A leucine on one of the target's helices, with a lysine and a tyrosine as its neighbours, meets both CDR2 and CDR3 of a 116-residue nanobody. The target is a putative beta-lactamase-inhibitor-like, PepSY-like domain-containing protein from Cytophagales, and the site extends from that helix onto nearby strands and loops. All structures and binding outcomes here are computed predictions, untested by experiment.

Target sequence: MKRQLFTSLVGMLTLATVSFAQTGSVPAAAKSTFAKLYPSATGPKWDGEDGGYEASFKDKGKTMSLLFDAKGQLKETETDIAVLELPAAVRDYVAKQMPGKKIKEAAIIVDAAGVKKYEAEVGGKDLMFSVDGKLIK

Starting nanobody: QLQLVESGGGLVQAGGSMRLSCAASGTISSYAMGWHRQAPGKQRELVAKIIAIFTDYDDSVKGRFTISRDNTKNTVYLQMNSLKVEDTAVYYCAALDLRDPDNEYWGQGTQVTVSS

Predicted structure:
């Protein structure tokens, strides 16, 4: 699951025009910043999503993504992590609140100020957590 | 204008260790930070970079060098272990403004000499 929930694919007939406004017009500033930060990355995939423009690519065998605003400022960096690399508080929350469900995928997200968040895919949904296991959404 | 001043270079025996520091004149939390080096007769090359908490290294220094940053001190470090004669170069600190990526700043450099 990408950070853009279900709307980009499920609503293709109805929501395609909204996606065109964001996806079909990636700002040159965002592309320029990406190229400066990862000049050796091969062909990033660009998606529009809530809060900006996301470049997805592989780095050191792991999927990374960078979220830019329209001015080309880097807002967030995300990379996949192993489920066991999630904070214990996050894993405990899922075990208690969603018994019988397994965490399928995990990621760490760090904003430009260094603040960490964690994402866990559980039951087809992407749940976001602070480092102390508090659900953000 | 961000100013960068490197320190910590000098002469070291092969196999030794050295730590470089890069003091910035202002807040660096919104910058991508890096160390580059230039050996005599060679082009300047990226050695290590740090974007937020994510680091990347040239293959020639992986496992030996560690970049880190302390945003409260506006300082970036390069810990260099298991030094080789091939690591002899002028080392430069660089900063790229993530909010205005046309702004790139460089230090004056510090010499590192590794003797056999």

Numbering runs sequentially along each chain and follows no antibody scheme. Every mutation is in the binder, and each variant is built from and compared with the baseline, the best design so far.

Binder Ile51, in CDR2, rests against target Leu37 and Tyr38. Might a variant with phenylalanine in place of Ile51 be expected to bind more poorly?

Yes, poorer binding is expected, and the starting design remains the baseline. The variant has no reliable modelled position on the target. A rigid ring may be too bulky for a space that suits an aliphatic side chain.

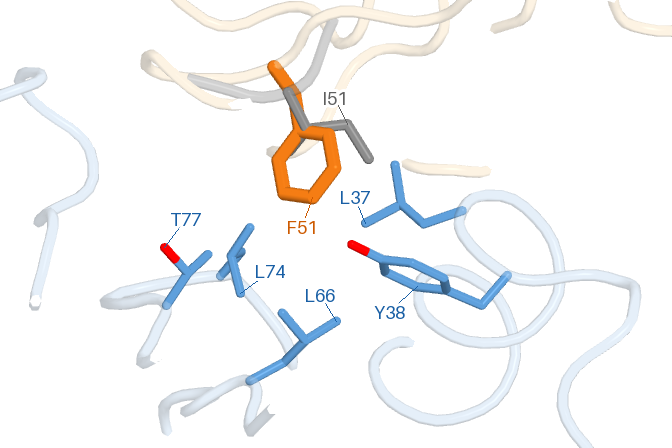
Phenylalanine (orange) in place of Ile51 (gray), with target Leu37, Tyr38, Leu66, Leu74 and Thr77 in blue. Dashes in these pictures mark polar contacts in a single prediction; a bond that most other predictions lack is treated as absent in the text.

In CDR3, binder Arg99 lies against target Gln73. What happens to binding with leucine in place of Arg99?

Predicted binding stays about level, so arginine remains. Leucine only grazes Gln73, which suggests that neither this contact nor the positive charge contributes much.

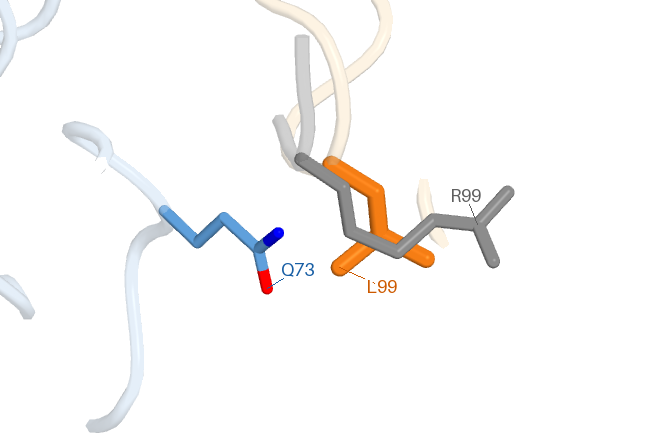
Leucine in place of Arg99, beside target Gln73.

Binder Ala52, in CDR2, scarcely reaches target Val110 and Asp111. At a best estimate, does arginine in place of Ala52 strengthen, weaken or preserve binding?

It strengthens binding, by this estimate, and Arg52 joins the baseline. The arginine hydrogen-bonds to the backbone of target Leu74, Asp111 and Ala112 and lies against Val110 and Ala112. Elsewhere, binder Pro101 gains contact with target Gly72, while binder Asp102 loses its salt bridge to target Lys36. The likely benefit is reach, since a long side chain can engage surface that a methyl group leaves unused.

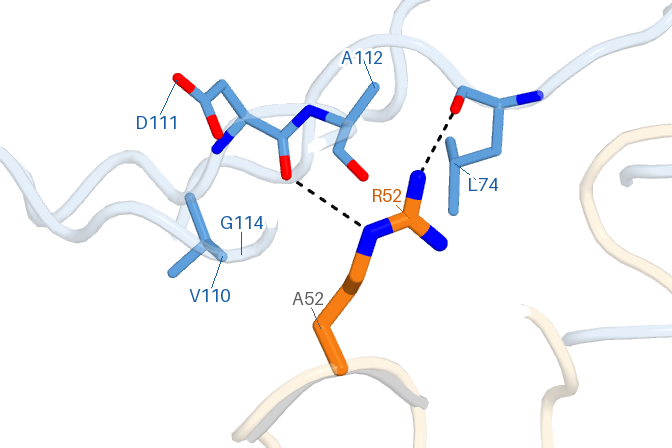
Arginine in place of Ala52, with target Leu74, Val110, Asp111 and Ala112.

Binder Asp56 sits near the like charge of target Asp59, while binder Leu98 touches target Leu37 and Leu74 and shares a backbone hydrogen bond with the latter. Do lysine in place of Asp56 and tryptophan in place of Leu98 make a better binder?

No, they are predicted to make a far worse one, and neither is kept. No dependable bound arrangement emerges. Tryptophan may crowd the target's leucines, outweighing any relief of charge repulsion, but the two mutations' effects cannot be separated.

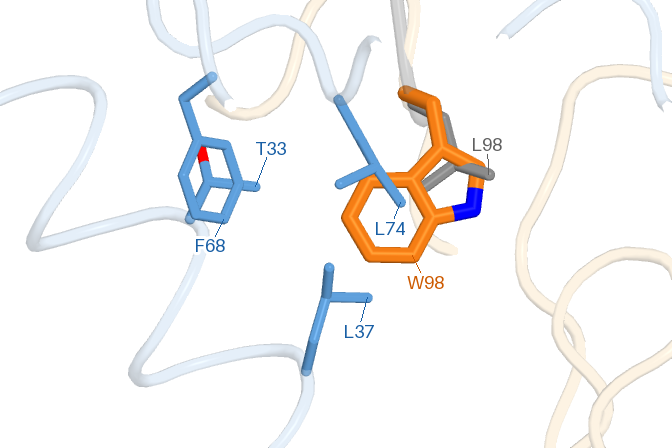
Tryptophan in place of Leu98, overlaid on the baseline's pose, with target Thr33, Leu37, Phe68 and Leu74.

Binder Ala32, in CDR1, just brushes target Leu37. Is leucine in place of Ala32 likely to strengthen binding?

No, predicted binding weakens greatly, and alanine stays. The nanobody can no longer be placed with confidence. A light contact need not mean spare room, and the larger side chain may collide with the target helix or disturb the binder's own loops.

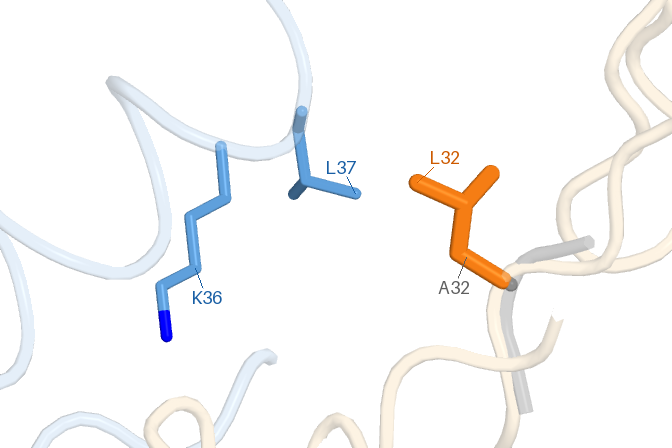
Leucine in place of Ala32, near target Lys36 and Leu37.

Binder Pro101, in CDR3, sits against target Thr33 and Gly72, and its backbone hydrogen-bonds to target Lys36. Does a variant with phenylalanine in place of Pro101 hold on more tightly?

Seemingly not; its modelled grip loosens sharply, so proline stays. There is no trustworthy complex to inspect. Proline is compact and restricts the backbone, so phenylalanine could both relax the loop's shape and crowd the target helix.

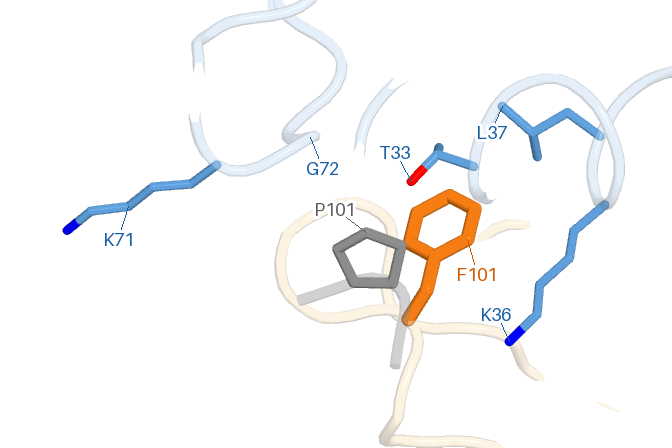
Phenylalanine in place of Pro101, with target Thr33, Lys36, Leu37 and Gly72.

Binder Arg52 bonds to the target backbone at Leu74, Asp111 and Ala112, and its neighbour Ile53 touches target Val110 and Lys116. Might alanine in place of Arg52, with valine in place of Ile53, be expected to give poorer binding?

Yes, much poorer binding is expected, and the baseline stands. The variant finds no convincing placement. Shortening both side chains plausibly removes too much support around target Val110, though neither mutation can be blamed alone.

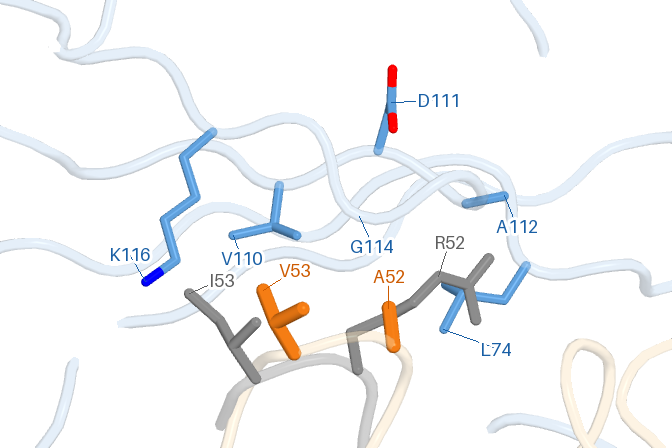
Alanine in place of Arg52 and valine in place of Ile53, with target Leu74, Val110, Ala112 and Lys116.

Binder Lys49 hydrogen-bonds to the backbone of target Leu37 and leans on Tyr38, while binder Leu98 meets target Leu37 and Leu74. What happens with tyrosine in place of Lys49 and aspartate in place of Leu98?

Computed binding falls steeply, and both mutations are dropped. With the bound geometry uncertain, the explanation rests on general chemistry: aspartate is costly to bury among leucines, and tyrosine may not reproduce lysine's hydrogen bond. Either could be responsible.

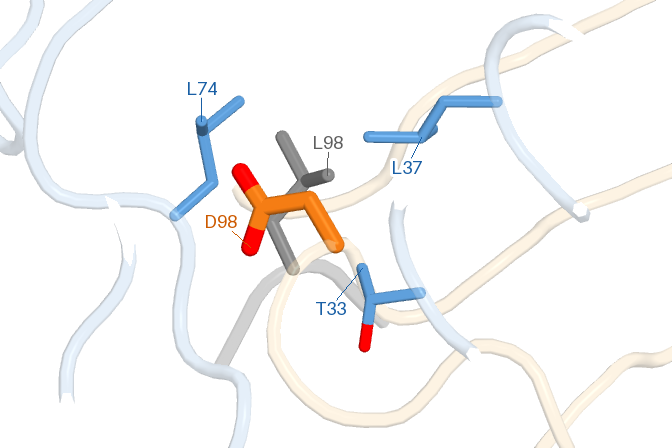
Aspartate in place of Leu98, overlaid on the baseline's pose, with target Thr33, Leu37 and Leu74.

Binder Ile51 contacts target Leu37 and Tyr38, and binder Arg52 reaches target Leu74 and the stretch from Val110 to Ala112. Would leucine in place of Ile51, with alanine in place of Arg52, strengthen, weaken or preserve binding?

The pair roughly preserves it, by this estimate, and the baseline is unchanged. Leu51 keeps the old contacts and adds target Leu74, Ala52 touches only target Val110, and binder Phe54 picks up target Met64. The extra hydrophobic packing may offset arginine's lost hydrogen bonds.

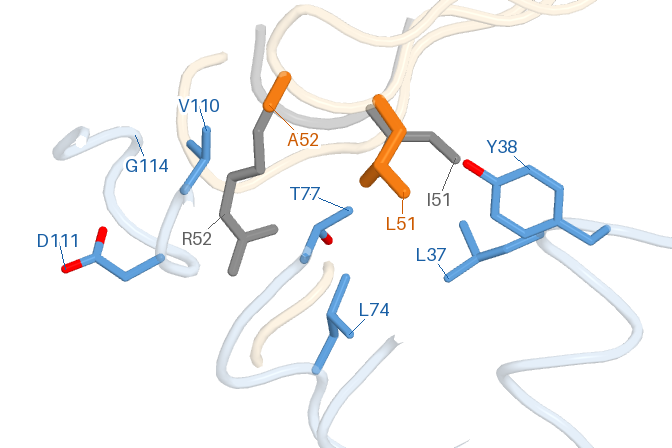
Leucine in place of Ile51 and alanine in place of Arg52, with target Leu37, Tyr38, Leu74 and Val110.

In the baseline, binder Arg99 only skims target Gln73, and binder Asp100 has no persistent target contact. Do serine in place of Arg99 and asparagine in place of Asp100 make a better binder?

Yes, in the prediction they do, and both are carried forward. Ser99 still skims Gln73 and Asn100 finds no steady partner, although binder Pro101 now also rests on that glutamine. These contacts do not readily explain the gain; a subtle change in loop shape is one possibility.

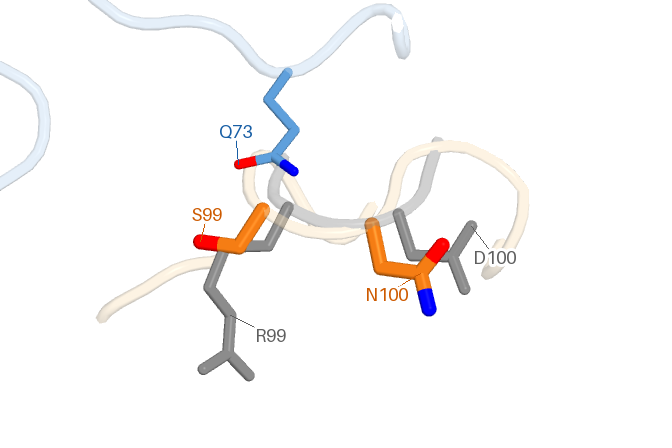
Serine in place of Arg99 and asparagine in place of Asp100, near target Gln73.

Binder Leu96 lies against target Lys36 and Leu37, and binder Leu98 against target Leu37 and Leu74. Are tryptophan in place of Leu96 and asparagine in place of Leu98 likely to strengthen binding?

No, binding is predicted to be far weaker, and both leucines stay. The modelled complex is too uncertain to interpret. Added bulk against the helix, a polar amide on a hydrophobic patch, or both may be at fault.

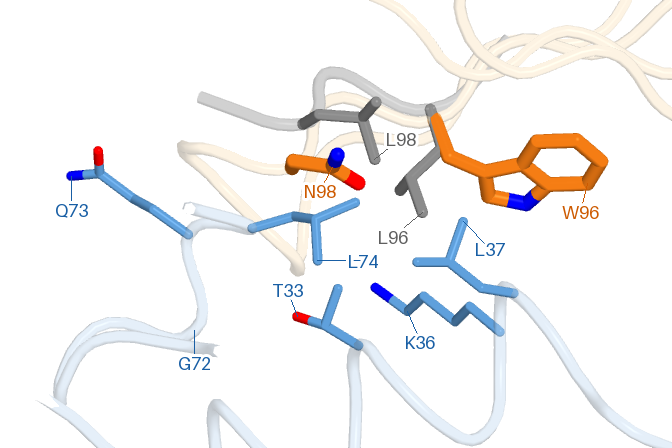
Tryptophan in place of Leu96 and asparagine in place of Leu98, overlaid on the baseline's pose, with target Lys36, Leu37 and Leu74.

Binder Phe54, in CDR2, spreads over target Thr77, Thr79, Ile108 and Val110. Does a variant with threonine in place of Phe54 hold on more tightly?

Seemingly yes, with a large predicted gain, and it becomes the baseline. Thr54 makes only glancing contact with target Thr77 and Val110. Elsewhere, binder Pro101 gains target Ala29 and Ser32, binder Arg52 shifts its packing from target Val110 to Leu74, and binder Leu98 loses its hold on Leu74. Removing the ring may let the whole nanobody settle more comfortably, even at the cost of local contact.

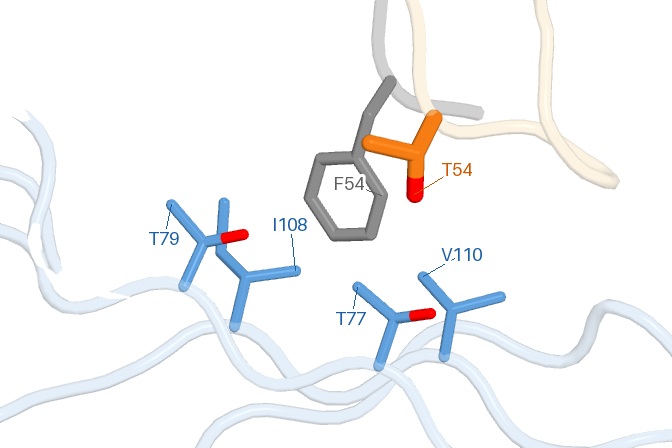
Threonine in place of Phe54, with target Thr77, Thr79, Ile108 and Val110.

Binder Arg52 now bonds to the backbone of target Leu74 and Ala112 and also touches Gly114, while binder Thr54 sits lightly by target Thr77 and Val110. Might isoleucine in place of Arg52, with tyrosine in place of Thr54, be expected to give poorer binding?

Yes, far poorer binding is expected, and neither is adopted. Ile52 touches target Val110 and Ala112 without the hydrogen bonds, Tyr54 meets target Met64, and binder Leu98 regains target Leu74. Restoring a ring at 54 may undo the earlier settling, and the shorter reach at 52 may also contribute.

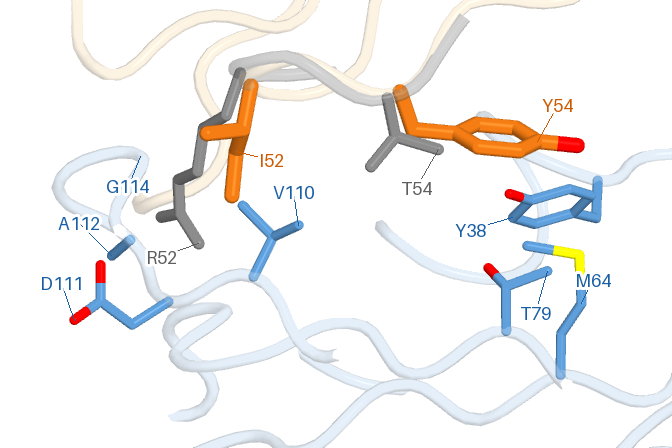
Isoleucine in place of Arg52 and tyrosine in place of Thr54, with target Tyr38, Met64, Val110 and Ala112.

Binder Arg52 bridges target Leu74 and Ala112, and binder Ile53 contacts target Val110 and Lys116. At a best estimate, do tryptophan in place of Arg52 and alanine in place of Ile53 strengthen, weaken or preserve binding?

They strengthen it, by this estimate, and both enter the baseline. Trp52 lies along the target from Leu74 to Thr77 and from Val110 to Ala112, while Ala53 retains Val110. Binder Thr54 gains a hydrogen bond to target Thr77, and binder Asp56 one to target Tyr38. Salt bridges from binder Asp56 and Glu104 to target Lys60 and Lys36, respectively, are lost. The broad indole plausibly makes up for arginine's hydrogen bonds through packing, perhaps with alanine making room, but the credit belongs to the pair.

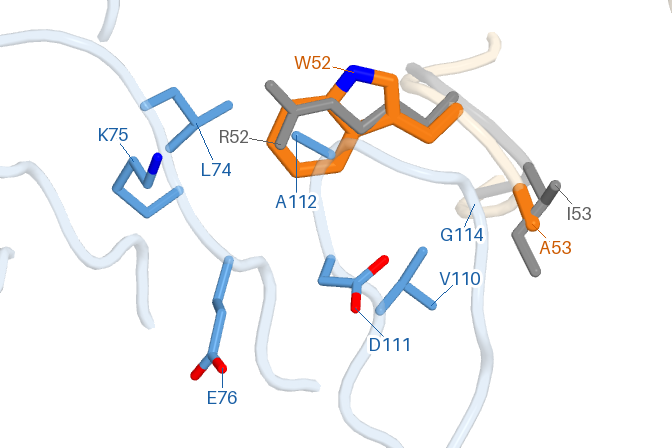
Tryptophan in place of Arg52 and alanine in place of Ile53, with target Leu74, Lys75, Glu76, Val110 and Ala112.

Binder Thr54 now both touches and hydrogen-bonds to target Thr77. Does valine in place of Thr54 make a better binder?

No, a worse one is predicted, so threonine stays. Valine contacts target Thr77 and Val110 but cannot form the hydrogen bond. Binder Asp56 also loses target Tyr38 and trades a salt bridge with target Lys62 for one with Lys60. Because valine and threonine are so similar in shape, the hydroxyl probably matters.

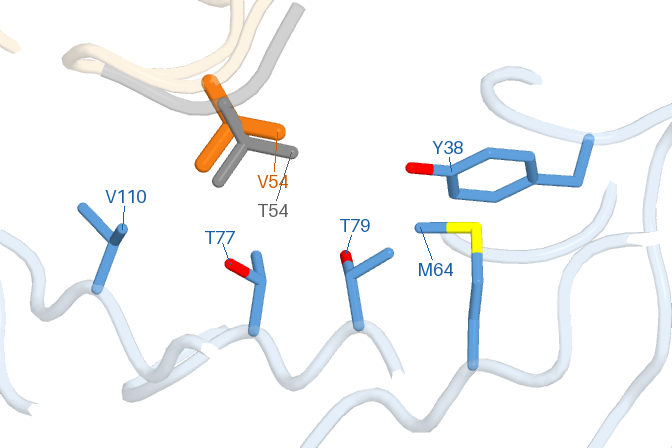
Valine in place of Thr54, with target Tyr38, Met64, Thr77 and Val110.

Binder Tyr57, in CDR2, has only marginal contact with target Lys60. Is aspartate in place of Tyr57 likely to strengthen binding?

No, it is predicted to weaken it, and tyrosine remains. Asp57 hardly reaches Lys60 either and forms no salt bridge. The contacts leave the loss unexplained, though tyrosine may help support the binder's own loop.

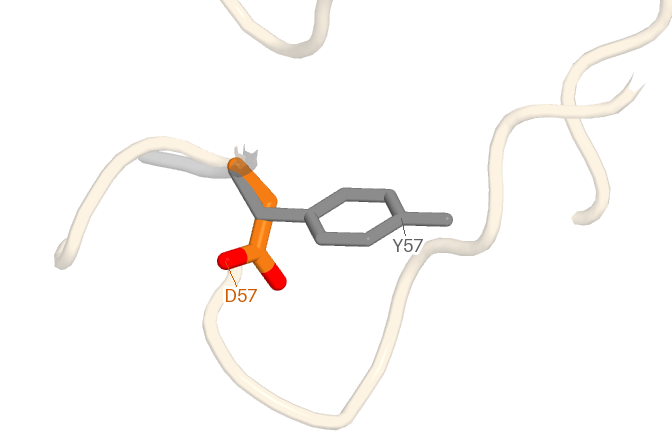
Aspartate in place of Tyr57, with no target residue near enough to be drawn.

Binder Asp102, in CDR3, is just within reach of target Lys36. Does a variant with glutamate in place of Asp102 hold on more tightly?

Seemingly not; its modelled grip stays similar, and aspartate is retained. Glu102 likewise only brushes Lys36, although binder Leu98 regains contact with target Leu74. The same charge on a longer side chain apparently changes little here.

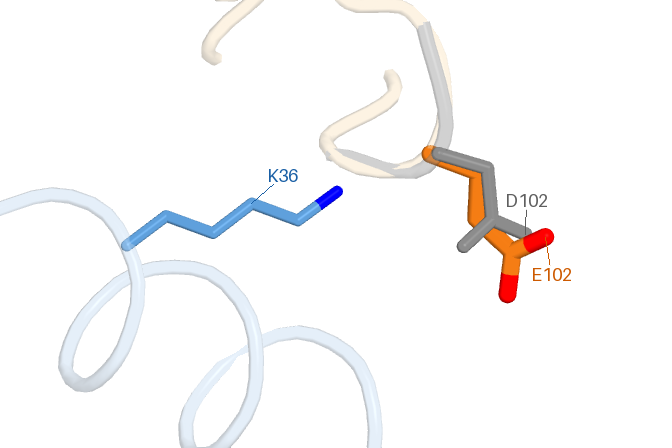
Glutamate in place of Asp102, beside target Lys36.

The best design overall carries tryptophan in place of Ala52, alanine in place of Ile53, threonine in place of Phe54, serine in place of Arg99 and asparagine in place of Asp100. It is predicted to bind far better than the start, with a confidently modelled interface.

Its sequence: QLQLVESGGGLVQAGGSMRLSCAASGTISSYAMGWHRQAPGKQRELVAKIIWATTDYDDSVKGRFTISRDNTKNTVYLQMNSLKVEDTAVYYCAALDLSNPDNEYWGQGTQVTVSS

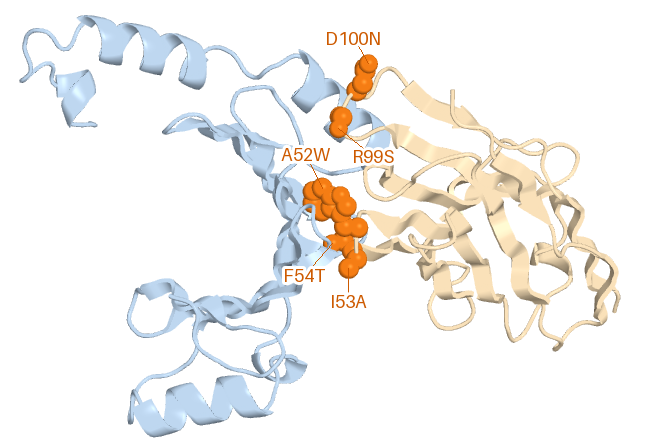
The whole final complex, with the target pale blue, the binder pale orange and side chains that differ from the start as orange spheres.

The predictions favor a binder that covers target Leu37 and Tyr38 with aliphatic side chains while reaching across to the strands around Thr77 and Val110. On the helix side, binder Ile51 and Leu96 supply packing, Lys49 bonds to the target backbone, and Pro101 fits against target Ser32 and Thr33. On the strand side, they favor a large, far-reaching residue at binder position 52, best as tryptophan paired with alanine at 53, and a small hydroxyl-bearing residue at 54. Binder Asp56 adds polar links to target Tyr38 and Lys62. Neutral polar residues are favored as a pair at binder positions 99 and 100, and either acid serves at 102.

The predictions disfavor extra bulk at binder position 32, aromatic rings at 51, 54 and 101, aspartate at 57, and shortening 52 and 53 together. Binder Leu98 is also safest left alone, since every variant replacing it fares far worse, although each carries a second mutation that may share the blame.